Engineer: The target is 17114_t:CDS:1 from Glomeromycetes, possibly just one domain of it: MSVETSVSAPPPPISRYGNINSIKPIPIQRSGTLTIKELRPWIRGFDITCIILQHLSRRILKTQQEVELHSFLVADETAVCTLVIWENGQHYRGGDIIHITHGETRVHEGSLELTVNKNFGKIKIIDW

The starting binder is a nanobody, numbered sequentially along its chain: QVQLVESGGGLVQPGGSLRLSCAASGSTALLIRMGWYRQAPGEQRESVASMKFNGREKYADSVKGRFTISRDNAKNTVALQMNSLKPEDTAVYYCHARRLFGGSLVDYWGQGTQVTVSS

How does it sit?

Analyst: Structures and outcomes here are all computed, with no lab measurement behind them. The binder's CDR1 rests on the target's Ile51, Asp76 and Ile97. CDR2 reaches target Gly94, Gly95, Asp96 and Asp127, while CDR3 lies along Thr49, Cys50, Asp76 and Glu77 and touches the target's tail at Ile126 and Trp128.

Engineer: Do the binder changes Leu30→Val and Arg98→Lys together help or hurt?

Analyst: They are predicted to help, and become the baseline. In CDR1, Val30 keeps leucine's contact with target Asp76 and adds Glu77. In CDR3, Lys98 gives up arginine's contact with target Trp128. Neither change can be credited alone.

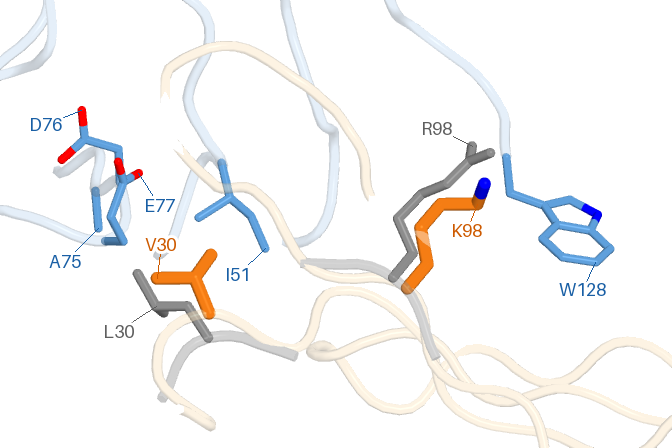
Leu30→Val and Arg98→Lys near target Asp76, Glu77 and Trp128, with old side chains gray, new ones orange and target residues blue. Dashes in these pictures mark polar contacts in a single prediction; a bond that most other predictions lack is treated as absent in the text.

Engineer: Is binding impaired by Ile32→Leu with Arg99→Ser?

Analyst: Yes, in the prediction. CDR1's Ile32 touches target Ile97, and leucine adds Ile51 and Trp128, yet the pair fares worse. Ser99 in CDR3 loses arginine's faint contact with target Glu77. Removing a positive charge near that acid may matter, but the changes aren't separated.

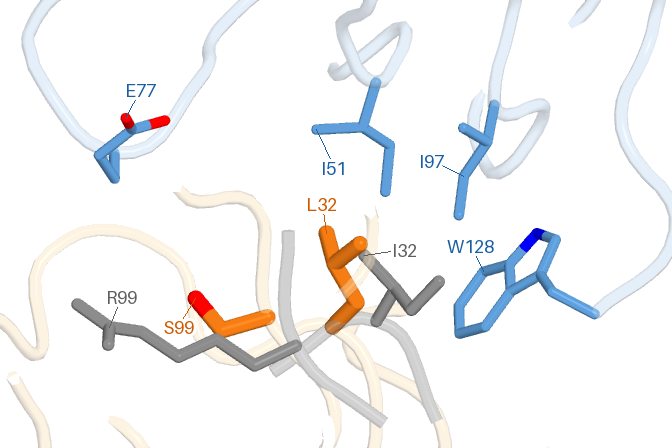
Ile32→Leu and Arg99→Ser with target Ile51, Glu77, Ile97 and Trp128.

Engineer: With Asn54→Trp and Phe101→Tyr, does the binder hold on as well?

Analyst: No, it is expected to hold less well. In the baseline, CDR2's Asn54 lies against target Gly95 and CDR3's Phe101 against Glu77. The variant has no reliable placement. Tryptophan may be too bulky so near the target's backbone, though the tyrosine could also contribute.

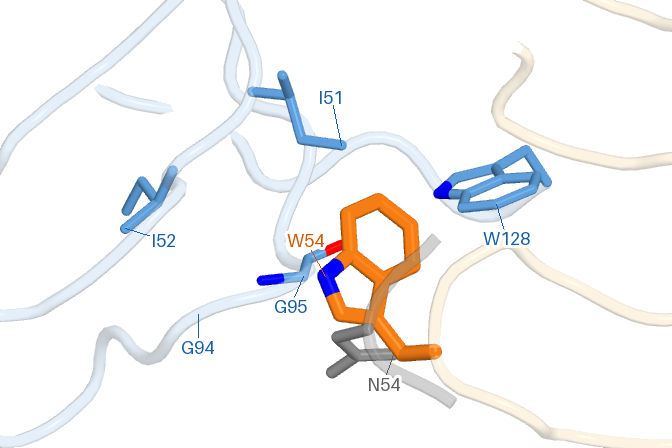
Asn54→Trp near target Ile51, Gly94 and Gly95.

Engineer: Does Gly102→Phe make a better binder than the baseline?

Analyst: No, a far poorer one by prediction. The backbone of CDR3's Gly102 hydrogen-bonds to target Glu77, and with phenylalanine the binding arrangement becomes uncertain. That close approach probably needs glycine's small size or backbone freedom.

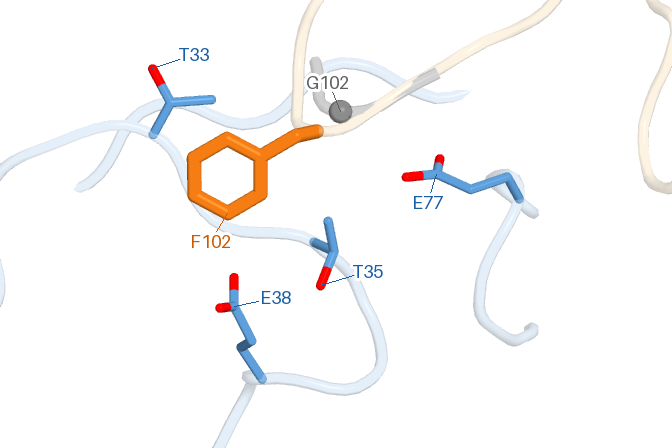
Gly102→Phe with target Thr33, Thr35, Glu38 and Glu77.

Engineer: How does Ile32→Val look?

Analyst: Unremarkable: predicted binding is about the same, so the baseline stays. Valine keeps target Ile97 and adds Ile51 and Trp128, while the binder shifts and its Leu105 also reaches Ile97. The hydrophobic patch seems to accept a smaller side chain, but the extra contacts bring no clear gain.

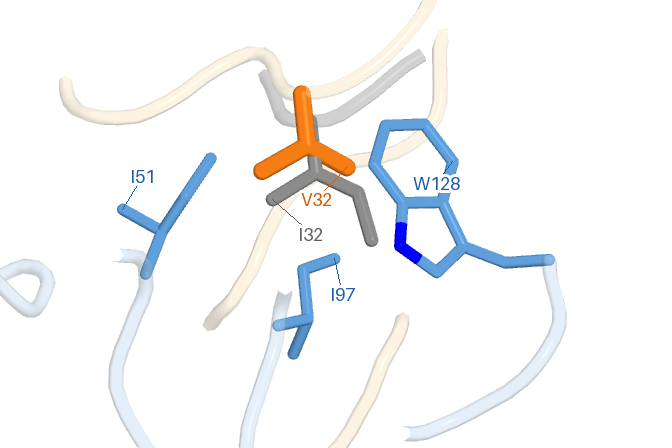
Ile32→Val with target Ile51, Ile97 and Trp128.

Engineer: Does Phe101→Asp help or hurt?

Analyst: It hurts predicted binding badly, leaving no dependable pose. A neutral ring beside target Glu77 becomes a negative charge, so repulsion is a plausible cause.

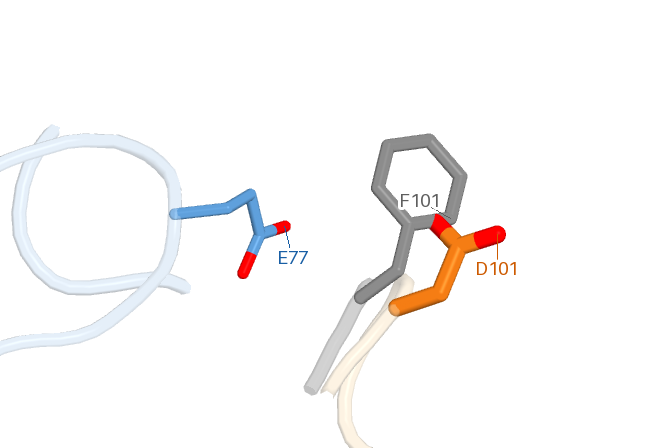
Phe101→Asp, laid onto the earlier design's pose, beside target Glu77.

Engineer: Do Leu100→Pro and Gly102→His impair binding?

Analyst: Severely, as modelled, and the binder's position becomes unclear. In the baseline, CDR3's Leu100 nestles against target Thr49, Cys50 and Asp76, and Gly102 bonds to Glu77. Proline constrains the backbone and histidine adds bulk, so either could disturb the loop.

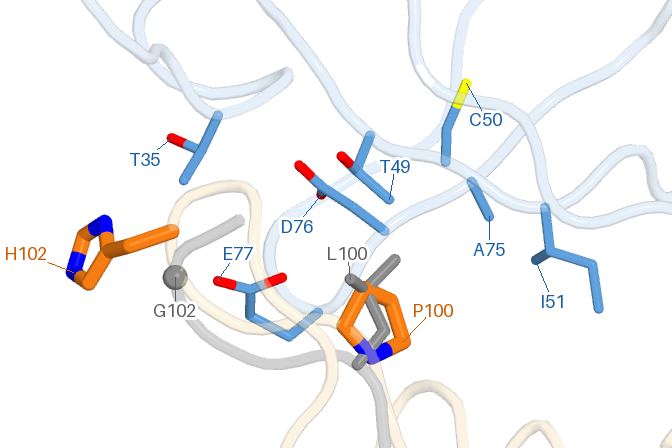
Leu100→Pro and Gly102→His with target Thr49, Cys50, Asp76 and Glu77.

Engineer: Does the variant with Ile32→Lys and Arg33→Pro hold on as well?

Analyst: No, its predicted hold is weaker. Lys32 loses target Ile97, perhaps because a charge suits that greasy surface poorly. Position 33 has no stable contact in this baseline or the variant, though proline could distort CDR1. New contacts from binder Lys98 to target Asp127 and binder Leu105 to Ile97 don't compensate.

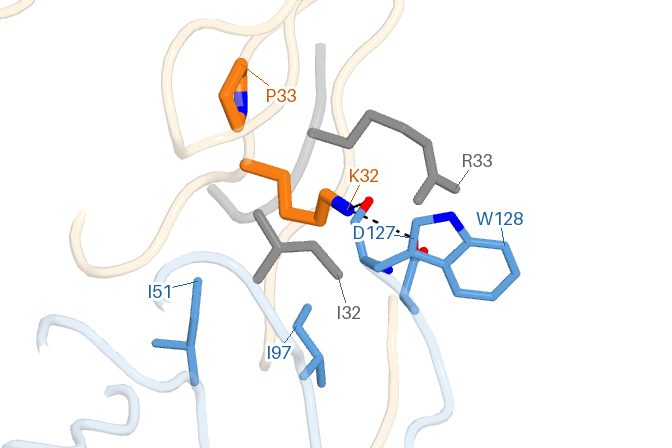
Ile32→Lys and Arg33→Pro with target Ile51, Ile97, Asp127 and Trp128.

Engineer: Do Lys52→Thr and Lys98→Arg make a better binder?

Analyst: Yes, a far better one in the prediction, and both carry forward. CDR2's Lys52 only grazes target Gly95 and Asp127, whereas the shorter threonine settles against Gly95 and Trp128. The restored Arg98 forms a salt bridge to Asp127 that lysine lacks in the baseline. Binder Asn54 gains hydrogen bonds to the backbone of target Leu53 and Gly95, while binder Val30 and Phe101 slip away from Glu77. Closer seating of CDR2 and the salt bridge may both contribute.

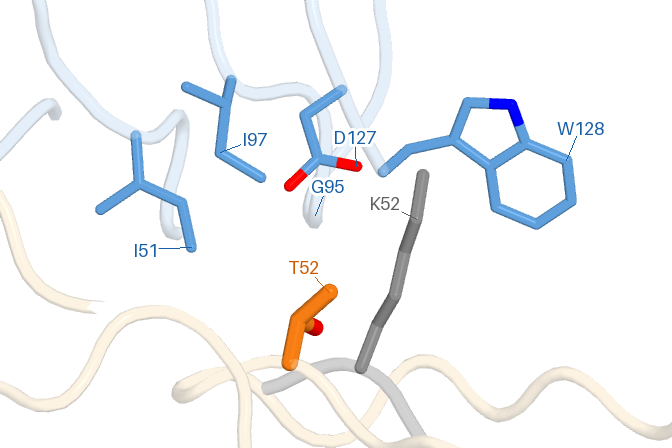
Lys52→Thr near target Gly95, Asp127 and Trp128.

Engineer: How does Phe101→Val look?

Analyst: Predicted binding is essentially unchanged, and the baseline stays. Both side chains merely brush target Glu77, which suggests the ring is dispensable here.

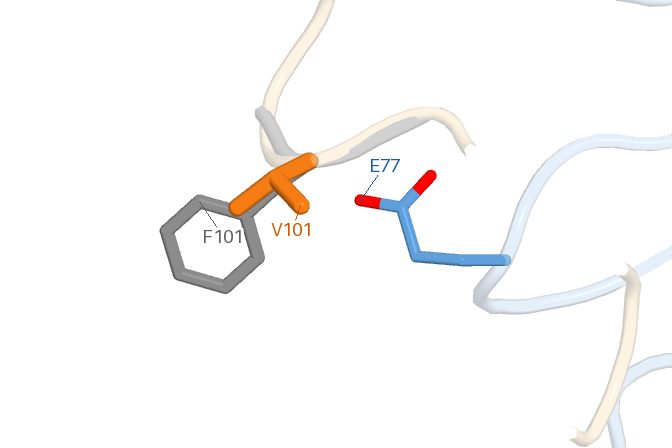
Phe101→Val beside target Glu77.

Engineer: Do Arg56→Pro and Phe101→Ser help or hurt?

Analyst: They are predicted to hurt greatly, and no trustworthy pose remains. CDR2's Arg56 forms a salt bridge with target Asp96, hydrogen-bonds to Gly94's backbone and leans on Arg93, Gly95 and Trp128. Phe101 only skims Glu77. Losing the arginine seems the likelier cause, but the serine isn't cleared.

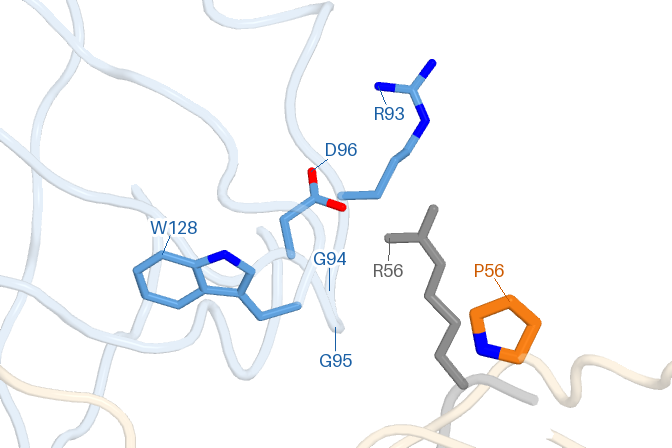
Arg56→Pro with target Arg93, Gly94, Gly95, Asp96 and Trp128.

Engineer: Is binding impaired by Leu100→Phe?

Analyst: Yes, heavily, by computation. The ring keeps target Thr49, Cys50 and Asp76 and adds Ile51 and Glu77. Elsewhere, binder Arg33 trades its Asp127 salt bridge for contacts with Ile126 and Trp128, binder Ile32 loses Ile51, and binder Asn54 loses its side-on contact with Leu53. The larger side chain may push the rest of the interface out of register.

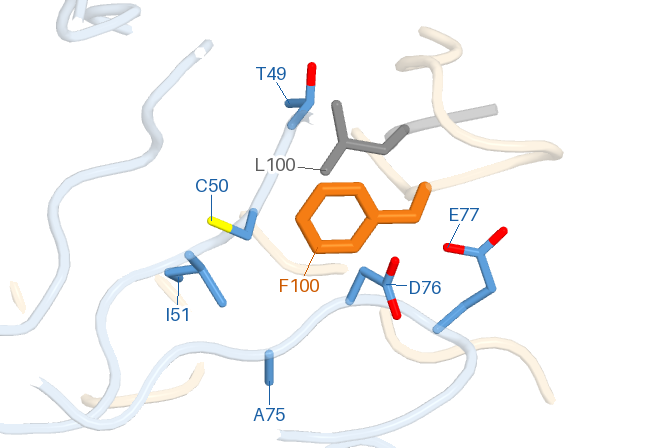
Leu100→Phe with target Thr49, Cys50, Ile51, Asp76 and Glu77.

Engineer: Does the Arg56→Asp variant hold on as well?

Analyst: No, its expected hold is far weaker. Aspartate keeps none of arginine's contacts. The binder shifts, picking up some packing but losing the salt bridge from its Arg33 to target Asp127 and the bond from its Asn54 to target Leu53. Although arginine sits near the like-charged target Arg93, its reach and pairing with Asp96 apparently matter more.

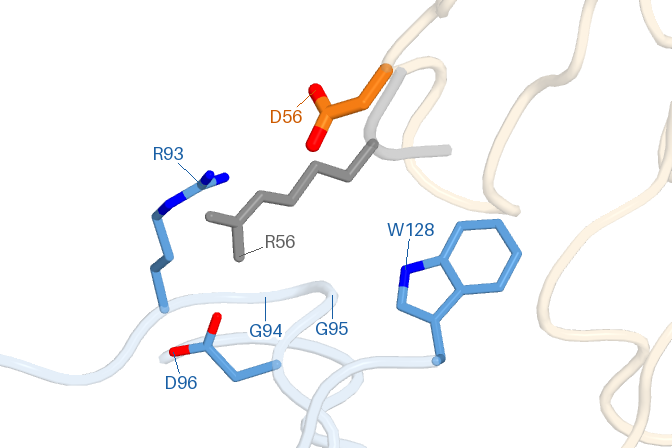
Arg56→Asp with target Arg93, Gly94, Gly95, Asp96 and Trp128.

Engineer: Does Ile32→Tyr make a better binder?

Analyst: No, the two are predicted to be on par, so isoleucine stays. Tyrosine keeps target Ile51 and Ile97 and hydrogen-bonds to Asp127. The pose shifts, however: binder Phe53 gains Ile51 and Gly95, binder Thr52 loses Gly95, and binder Asn54 swaps Leu53 for Gly94. Gains and losses may cancel.

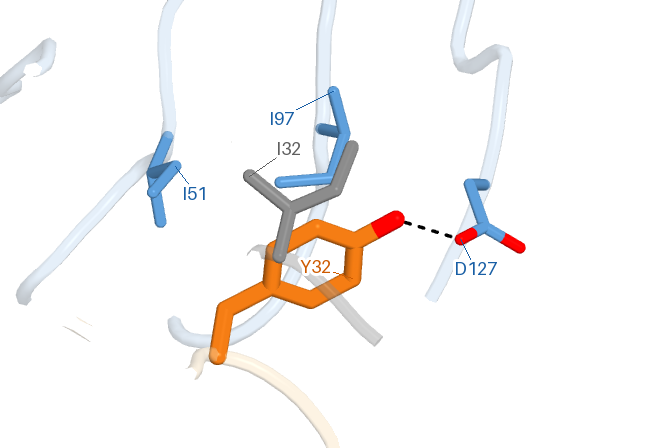
Ile32→Tyr with target Ile51, Ile97 and Asp127.

Engineer: How does Ile32→Val look on this baseline?

Analyst: Promising: predicted binding improves, and valine is kept. It touches target Ile51 and Ile97 just as isoleucine does, so the contacts don't explain the gain. The same change is neutral before Thr52 and Arg98 come in, which suggests its value depends on the surrounding residues.

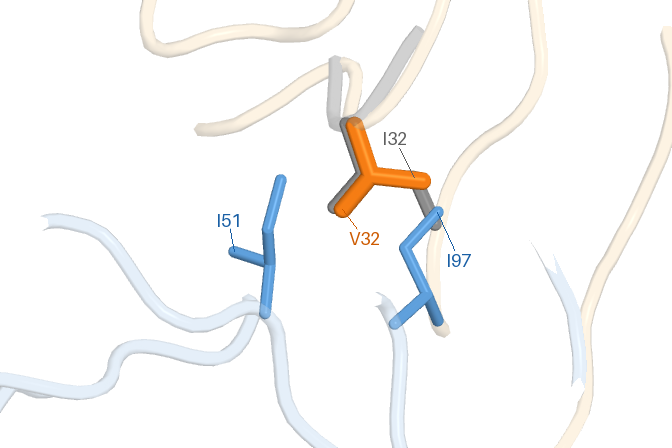
Ile32→Val with target Ile51 and Ile97.

Engineer: Which design is best overall?

Analyst: That one, with Leu30→Val, Ile32→Val and Lys52→Thr, and position 98 back at arginine. Its interface is confidently modelled, and it is predicted to bind far better than the start: QVQLVESGGGLVQPGGSLRLSCAASGSTAVLVRMGWYRQAPGEQRESVASMTFNGREKYADSVKGRFTISRDNAKNTVALQMNSLKPEDTAVYYCHARRLFGGSLVDYWGQGTQVTVSS

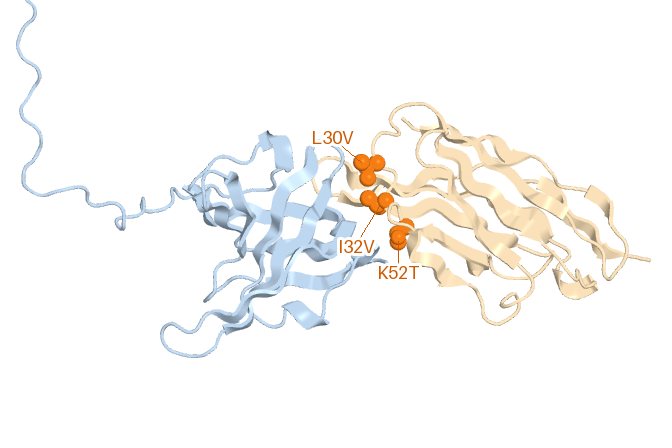
The final complex, with the target pale blue, the binder pale orange and side chains that differ from the start as orange spheres.

Engineer: What does this target want from a binder?

Analyst: The predictions favor positive side chains facing its acids: binder Arg56 at target Asp96, and binder Arg33 and Arg98 at Asp127. Target Ile51 and Ile97 suit an uncharged, hydrophobic residue at binder position 32, with valine best in the final setting. In CDR2, compact Thr52 fits against target Gly95 and Trp128, and Asn54 bonds to the target's backbone. In CDR3, Leu100 fits against target Thr49, Cys50 and Asp76, while Gly102 and Gly103 make backbone bonds to Glu77 and Thr49. Binder position 101 takes phenylalanine or valine.

They disfavor aspartate at binder positions 56 and 101, and phenylalanine at 100 and 102. Prolines at 33, 56 and 100, lysine at 32 and tryptophan at 54 are suspect too, though each appears only alongside another change.